User: The target is a pilus formation protein N-terminal domain-containing protein from a Magnetococcales bacterium: MISVTQKIRAGLAVLVIGMGSARADGVLTPAHGGKMVESHGQRLELTVRESTVDLFLADHGNQPISAMGATGKVVFLVNGKRVETAINPAGENRLSGNAPEAVTGFSSAVITVERDGKPLSARISATH

The starting binder is a nanobody: EVQLVESGGGLVQAGGSLRLSCVASGISLSSYGSAWYRQPPGNERDWVATIYKTDTNYADSVKGRFTVSRDNAKNTLYLQMNSLEPEDTATYYCWDGKNKIWGQGTLVTVSS

Modelled complex:
């Protein structure tokens, strides 16, 4: 079971820790307000804002993993249409890319991340 | 043999400009994401800029001052660095997303 214990400070004042509250629980709180999925012991958090796509990499304890040297791709299903975007290193634990159109209404997303020649795939289904 | 070779580093005064080059051999840069990173003395390697097709992305600390570009005919990645500050002092590395390889780095020193 993934540890829910995070060393993040109280959620009210996210001081030097960041602007949001985060706790490591059995169901971890997204650090960036996105949708989380776990695959092969890694946690992935996907955020989308219109066409801007960010993926945040973490271990199964929700500790950030550097995106240095990684690449990825996200394939969205939006109103029955596939929308694909590459994501590339954008600092710290973030991979980022721009989709050719808005993807905020996606029903599912298939994420592929490659690091050291080893692909990692995960699927997110839109809740509700 | 696949390799990336950076060049263009050197000593420059604050406010100055430099253009770094990264020449690739054994691979084509046109098909995959490429990036610049830098490692300040005594610190970890930090991301600077990424280019993929026509999309570019920059670290907040360099946005507006640095420009990443690629010349596919010369198989070369560039980093144009303007308005340099002492905090930009670092070894600069290029990185190729297809083969996941690094160049050997080029040192940039920005003096006051």
């Amino acid at each position: 079971m993934i540890s829910v214990t995070q060393k993040i400070r109280a959620g009210l004042a996210v001081l030097v820790i960041g602007m949001g509250s985060a706790r490591a629980d059995g169901v971890l709180t997204p650090a960036h307000g996105g949708k989380m999925v776990e695959s092969h012991g890694q946690r992935l958090e996907l955020t989308v804002r219109e066409s801007t796509v960010d993926l945040f990499l973490a271990d199964h304890g929700n500790q950030p993993i550097s995106a240095m040297g990684a690449t990825g791709k996200v394939v969205f299903l939006v109103n029955g249409k596939r929308v694909e975007t590459a994501i590339n290193p954008a600092g710290e634990n973030r991979l980022s890319g721009n989709a050719p159109e808005a993807v905020t209404g996606f029903s599912s997303a298939v994420i592929t991340v490659e690091r050291d020649g080893k692909p990692l795939s995960a699927r997110i289904s839109a809740t509700h | 043999e696949v390799q990336l070779v950076e060049s263009g580093g050197g000593l420059v005064q604050a406010g100055g400009s430099l253009r770094l080059s990264c020449v690739a051999s054994g691979i084509s840069l046109s098909s995959y994401g490429s990036a610049w990173y830098r490692q300040p003395p005594g610190n970890e390697r930090d991301w600077v800029a990424t280019i993929y097709k026509t999309d570019t992305n920059y670290a907040d600390s360099v946005k507006g001052r640095f420009t990443v570009s690629r010349d596919n005919a010369k198989n070369t990645l560039y980093l144009q660095m303007n308005s340099l500050e002492p905090e930009d002092t670092a070894t600069y590395y290029c990185w190729d997303g297809k083969n996941k390889i690094w160049g050997q780095g080029t040192l940039v020193t920005v003096s006051s």

Where do they meet?

Reply: The site spans the target's A67 to A70 loop and strand residues T71, A86, N88 to G91, S96 to N98 and E114. The binder's framework contributes: Y37, R45 and W102 surround target M68, while W47 lies against target P89, A90 and G91 and hydrogen bonds to P89's backbone. Numbering is sequential along each chain. All structures and binding outcomes here are computed, not measured.

User: The first trial is D55S+W95E+G97V+K100L. Binder D55 in CDR2 grazes target N98. In CDR3, W95 covers target G69, A70, T71 and P89, G97 brushes T71, and K100 hydrogen bonds to T71 and salt-bridges to E114. Should I expect these swaps to boost binding?

Reply: No, expect a steep decline, with no reliable pose. Burying a charge and losing a salt bridge could both hurt, but the swaps can't be judged separately. The start remains the template, our running best.

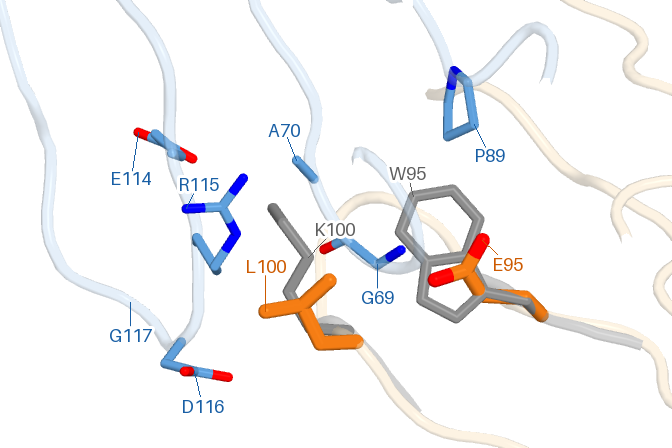
K100L and W95E overlaid near target G69, A70, P89 and E114, with old side chains gray, new ones orange and target residues blue. These views use one predicted model apiece and draw its polar contacts as dashes; the text counts only contacts that most of the models share.

User: Thinking about W95H alone, replacing the ring over target G69 to T71 and P89. Worth it?

Reply: Probably not; binding is predicted to fall sharply, and no clear pose emerges. Small residues and proline suit a broad, flat partner, and histidine likely covers too little of them.

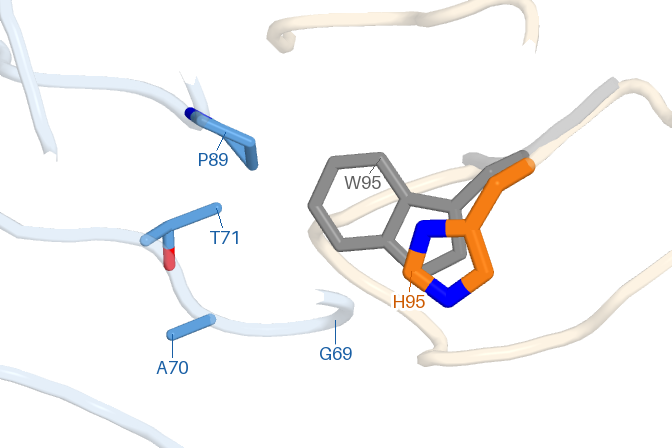
W95H overlaid beside target G69, A70, T71 and P89.

User: Binder T50 in CDR2 touches target N88 and hydrogen bonds to P89's backbone. Does the T50S variant hold on more tightly?

Reply: Seemingly not; its predicted grip loosens greatly, and its placement is uncertain. Serine keeps the hydroxyl, so threonine's methyl may fill space or orient that bond.

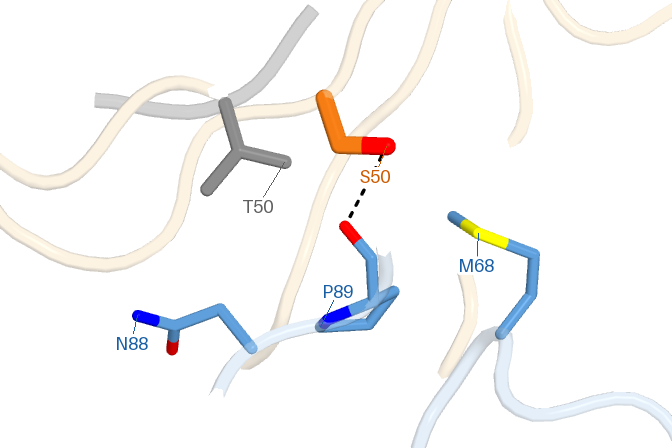
T50S with target M68, N88 and P89.

User: Binder N57 in CDR2 only skims target S96. Should I expect N57G to boost binding?

Reply: No, expect a large decline, without a dependable pose. So faint a contact doesn't explain it, though glycine may make CDR2 too flexible.

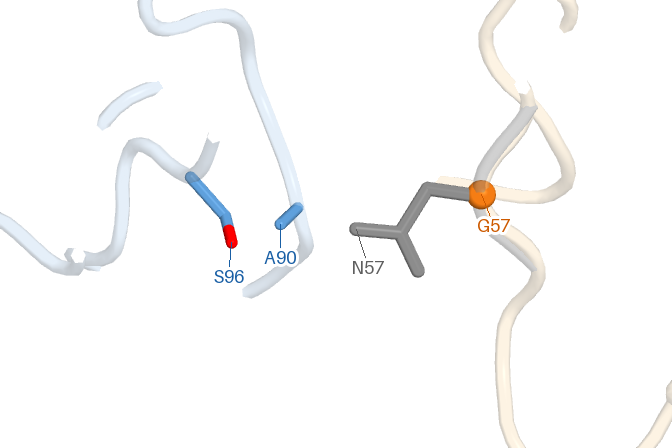
N57G overlaid near target A90 and S96.

User: Thinking about S31G in CDR1, where the serine has no lasting target contact. Worth it?

Reply: Probably, yes. A gain in binding is predicted, and this becomes the template. G31 makes no steady contact either, but binder D55 now rests against target N98. The effect looks indirect, perhaps through loop shape.

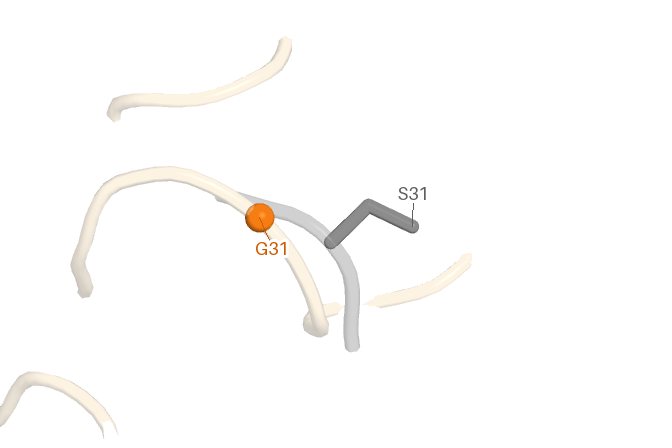
S31G, with no target residue close enough to draw.

User: The binder's K98 in CDR3 also stays clear of the target. Does the K98N variant hold on more tightly?

Reply: Seemingly yes, by prediction, so it joins S31G in the template. The asparagine doesn't engage the target, yet binder Y32 now meets target T71 and A86, and binder G33's backbone hydrogen bonds to target N88. Binder K100 loses packing against target E114 but keeps the salt bridge. CDR1 may be settling closer.

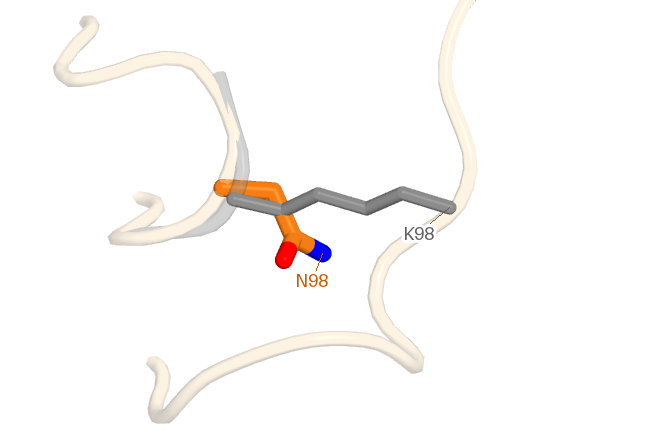
K98N, with no target residue in drawing range.

User: In this template, binder D55 just grazes target N98. Should I expect D55N to boost binding?

Reply: No, expect a severe decline, with no trustworthy pose. The swap removes a charge while keeping nearly the same shape, and the contacts don't explain its cost.

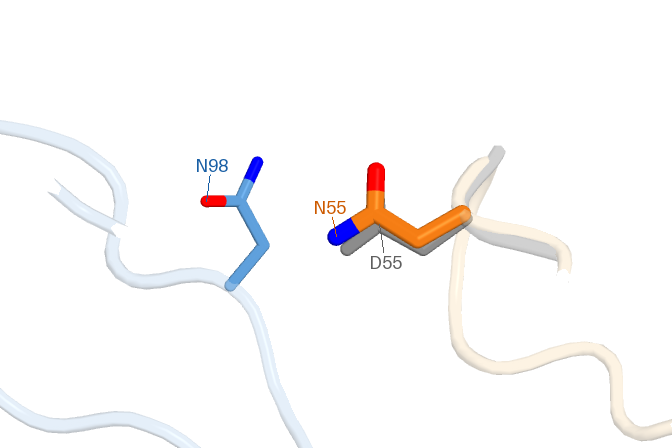
D55N overlaid next to target N98.

User: Thinking about G33R+T50S+Y52F+K100Y for the binder. G33 bonds to target N88, T50 to P89's backbone, CDR2's Y52 lies against A86, and K100 holds T71 and E114. Worth it?

Reply: Probably not; binding is predicted to plunge, and the pose is unresolved. T50S is already costly alone on the starting design. Arginine may also crowd target N88, and tyrosine cannot keep the salt bridge, but their shares are unknown.

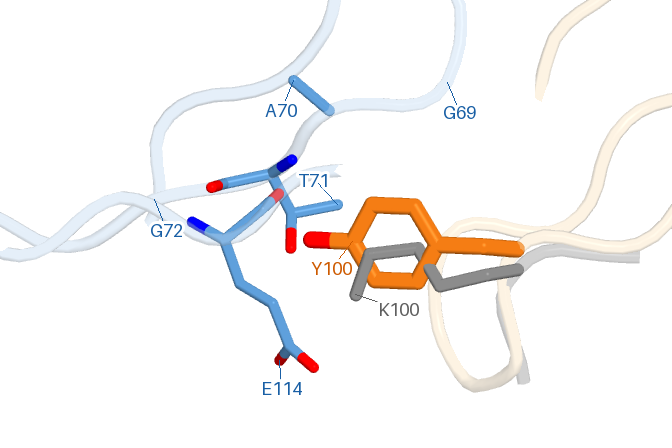
K100Y overlaid near target G69, A70, T71 and E114.

User: Binder Y32 in CDR1 leans on target T71 and A86. Does the Y32I variant hold on more tightly?

Reply: Seemingly not; its modelled grip is far looser, with no settled pose. Isoleucine branches close to the backbone, which might strain the loop or fit poorly against the target's strands.

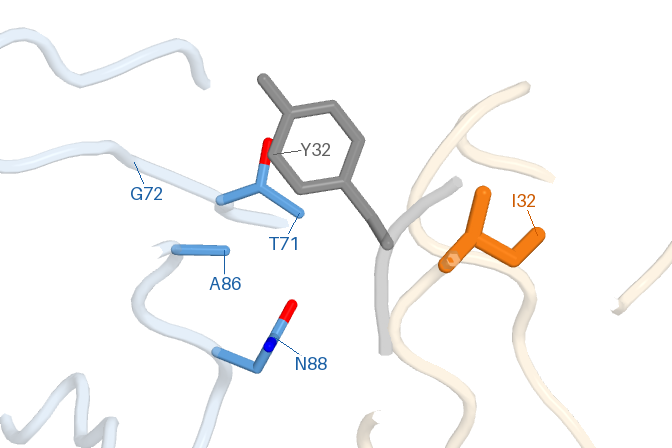
Y32I overlaid among target T71, G72, A86 and N88.

User: Binder G33 bonds to target N88, Y52 touches A86, W95 covers the patch around P89, and G97 brushes T71. Should I expect G33V+Y52W+W95M+G97Y to boost binding?

Reply: No, expect a major decline, and no convincing pose. Losing the ring at 95 is a plausible cause, as is added bulk at the other positions, but this trial isolates neither.

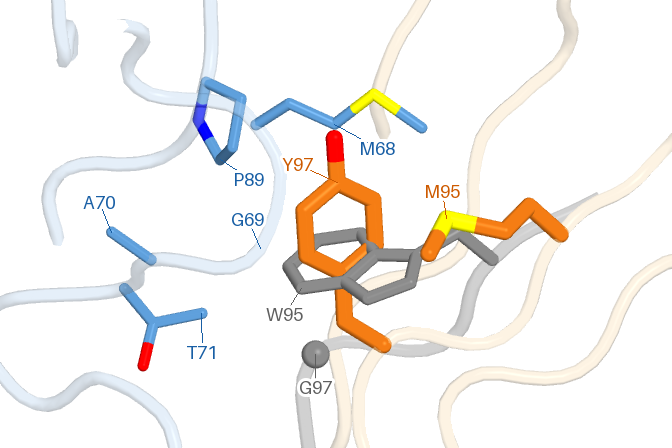
W95M and G97Y with target M68, G69, A70, T71 and P89.

User: Thinking about Y52L by itself, changing the binder's contact with target A86. Worth it?

Reply: Probably not; binding is predicted to drop heavily, leaving no reliable pose. Leucine is hydrophobic, but its forked shape may sit badly where a flat ring fits.

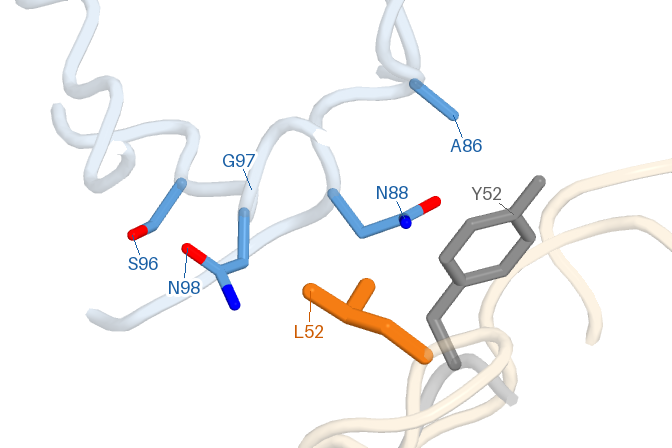
Y52L overlaid near target A86, N88 and S96 to N98.

User: Binder S30 in CDR1 has no steady contact, Y32 touches target T71 and A86, G33 bonds to N88, and D55 grazes N98. Does the S30D+Y32G+G33A+D55Q variant hold on more tightly?

Reply: Seemingly yes; tighter binding is predicted, and all these swaps enter the template. Binder D30 and G32 make no lasting contact, A33 nestles against target N88, and Q55 lies along target N98 and hydrogen bonds to its backbone. Glutamine's reach and alanine's methyl may both help, though no swap earns individual credit. Evidently Y32's contacts are dispensable in this combination.

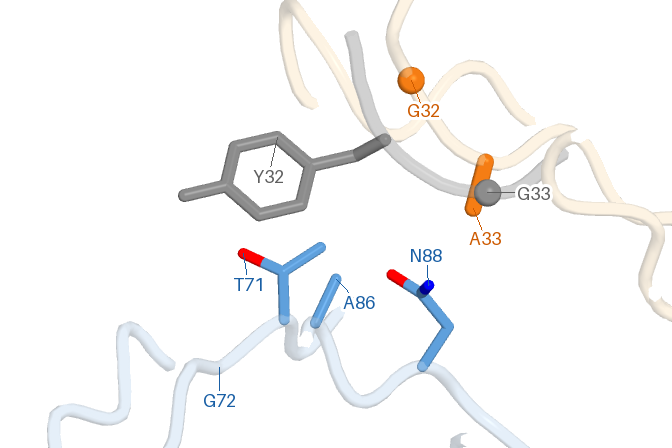
Y32G and G33A with target T71, G72, A86 and N88.

User: Binder Q55 now has that packing and backbone bond with target N98. Should I expect Q55Y to boost binding?

Reply: No, expect essentially no change, so the template keeps Q55. Tyrosine still lies against target N98 without the hydrogen bond, which suggests that packing there can suffice.

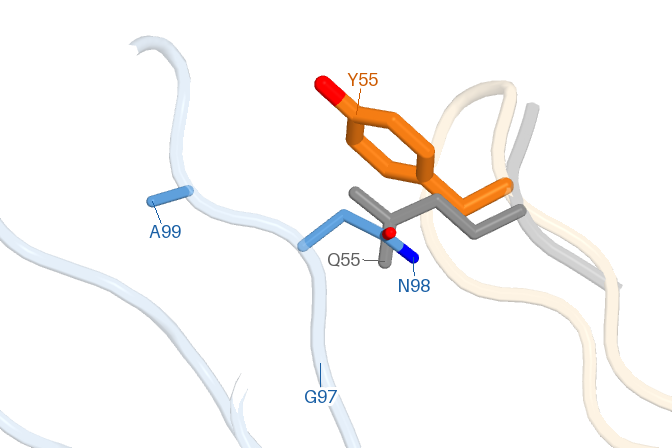
Q55Y beside target G97, N98 and A99.

User: Thinking about W95Q for the binder, where the tryptophan now spans target G69, T71 and P89. Worth it?

Reply: Probably not; binding is predicted to fall a long way. The binder takes a different pose, with Q95 only skimming target M68. A flexible amide seems unable to replace the broad ring.

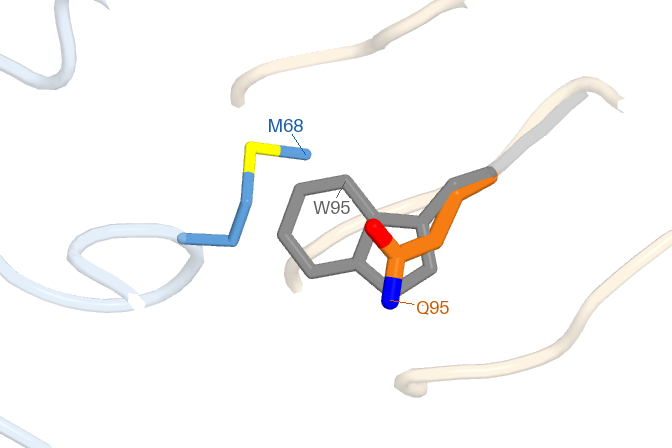
W95Q near target M68, with the old binder overlaid.

User: At that same contact with target G69, T71 and P89, does the W95T variant hold on more tightly?

Reply: Seemingly not; its computed grip weakens drastically. The pose shifts again, putting binder T95 against target M68. Threonine is probably too short to span the original patch.

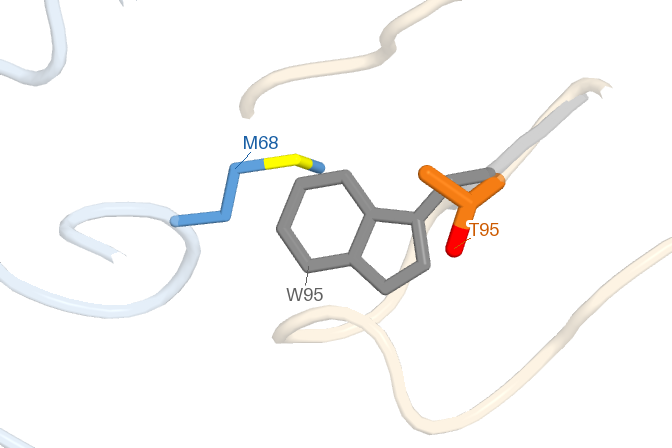
W95T beside target M68, with the old binder overlaid.

User: Binder Y52 still rests on target A86. Should I expect Y52A to boost binding?

Reply: No, expect about the same binding, and the template keeps Y52. A52 barely reaches target N88. Binder T54 gains hydrogen bonding with target N98, while Q55 moves its bond from N98's backbone to target S96. Alanine may leave CDR2 room to compensate in a way leucine doesn't, although those trials use different templates.

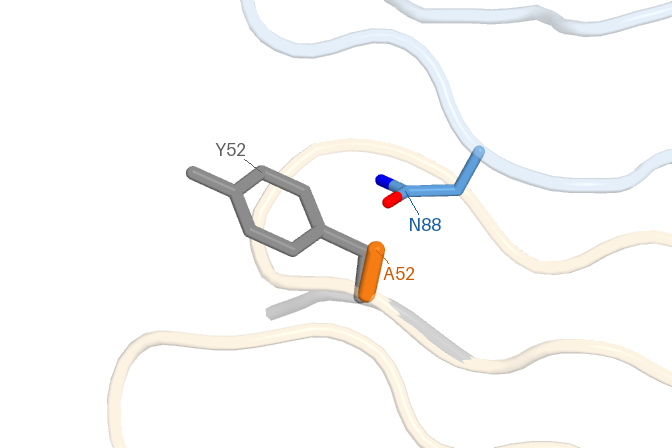
Y52A near target N88, with the old binder overlaid.

User: Thinking about Y52K+Q55D+G97P+K100R for the binder. Y52 touches target A86, Q55 bonds to N98, G97 brushes T71, and K100 holds T71 and E114. Worth it?

Reply: Probably not; predicted binding falls steeply, with no credible pose. Arginine preserves the charge at 100, but proline may distort CDR3 and lysine puts a charge beside nonpolar target A86. The cause can't be singled out.

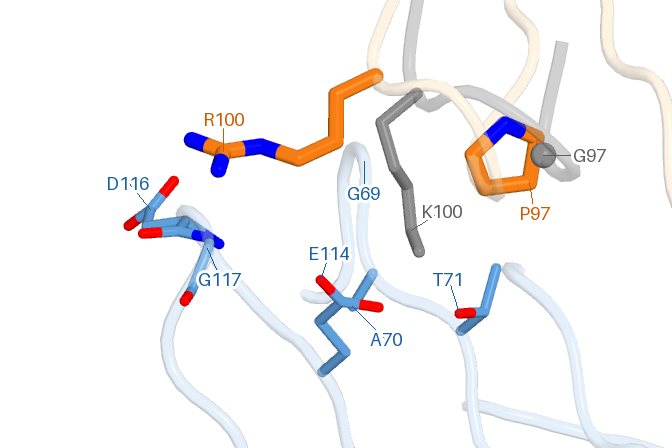
K100R and G97P overlaid near target G69, A70, T71 and E114.

User: Does the W95V variant hold on more tightly, with valine replacing the binder's ring over target G69, T71 and P89?

Reply: Seemingly not; its predicted grip is much weaker, and its pose is undetermined. Hydrophobicity alone appears insufficient without tryptophan's size and flat face.

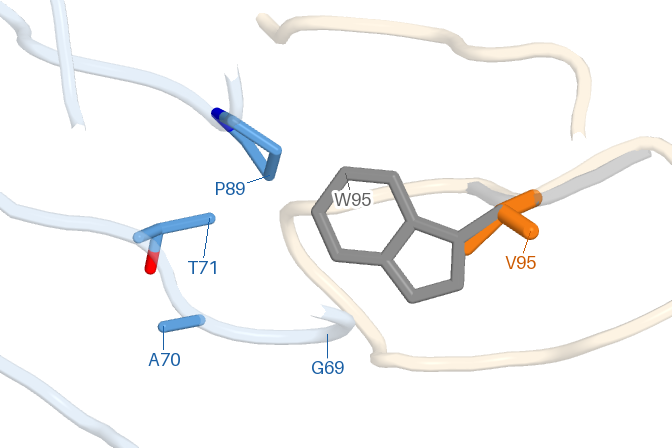
W95V overlaid beside target G69, A70, T71 and P89.

User: Which design is best overall?

Reply: The template carrying S30D+S31G+Y32G+G33A+D55Q+K98N, which has a confidently modelled interface and is predicted to bind far better than the start: EVQLVESGGGLVQAGGSLRLSCVASGISLDGGASAWYRQPPGNERDWVATIYKTQTNYADSVKGRFTVSRDNAKNTLYLQMNSLEPEDTATYYCWDGNNKIWGQGTLVTVSS

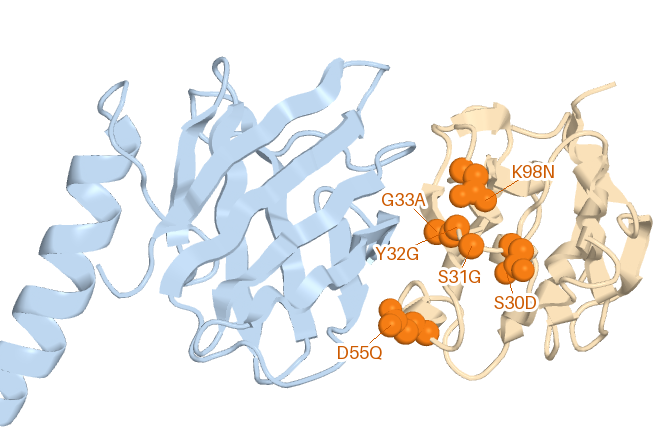
The whole final complex, with the target pale blue, the binder pale orange and side chains that differ from the start as orange spheres.

User: So what does this target want from a binder?

Reply: The predictions favor tryptophan at binder position 95, over target G69, T71 and P89, and threonine at 50, bonded to P89's backbone. Binder W47 also holds the P89 stretch, and Y37, R45 and W102 enclose target M68, though these go untested. Lysine at 100 complements target T71 and E114, but is only ever swapped alongside other residues.

Around that core, they favor small CDR1 residues, with binder A33 against target N88, and glutamine or tyrosine at 55 to reach target N98. Position 52 accepts tyrosine or alanine. Binder G31 and N98 seem to help indirectly, so positions outside the interface deserve attention.

They argue against replacing W95, trimming T50 to serine, and the swaps N57G, D55N, Y32I and Y52L. On this target, even a conservative swap can carry a large predicted cost.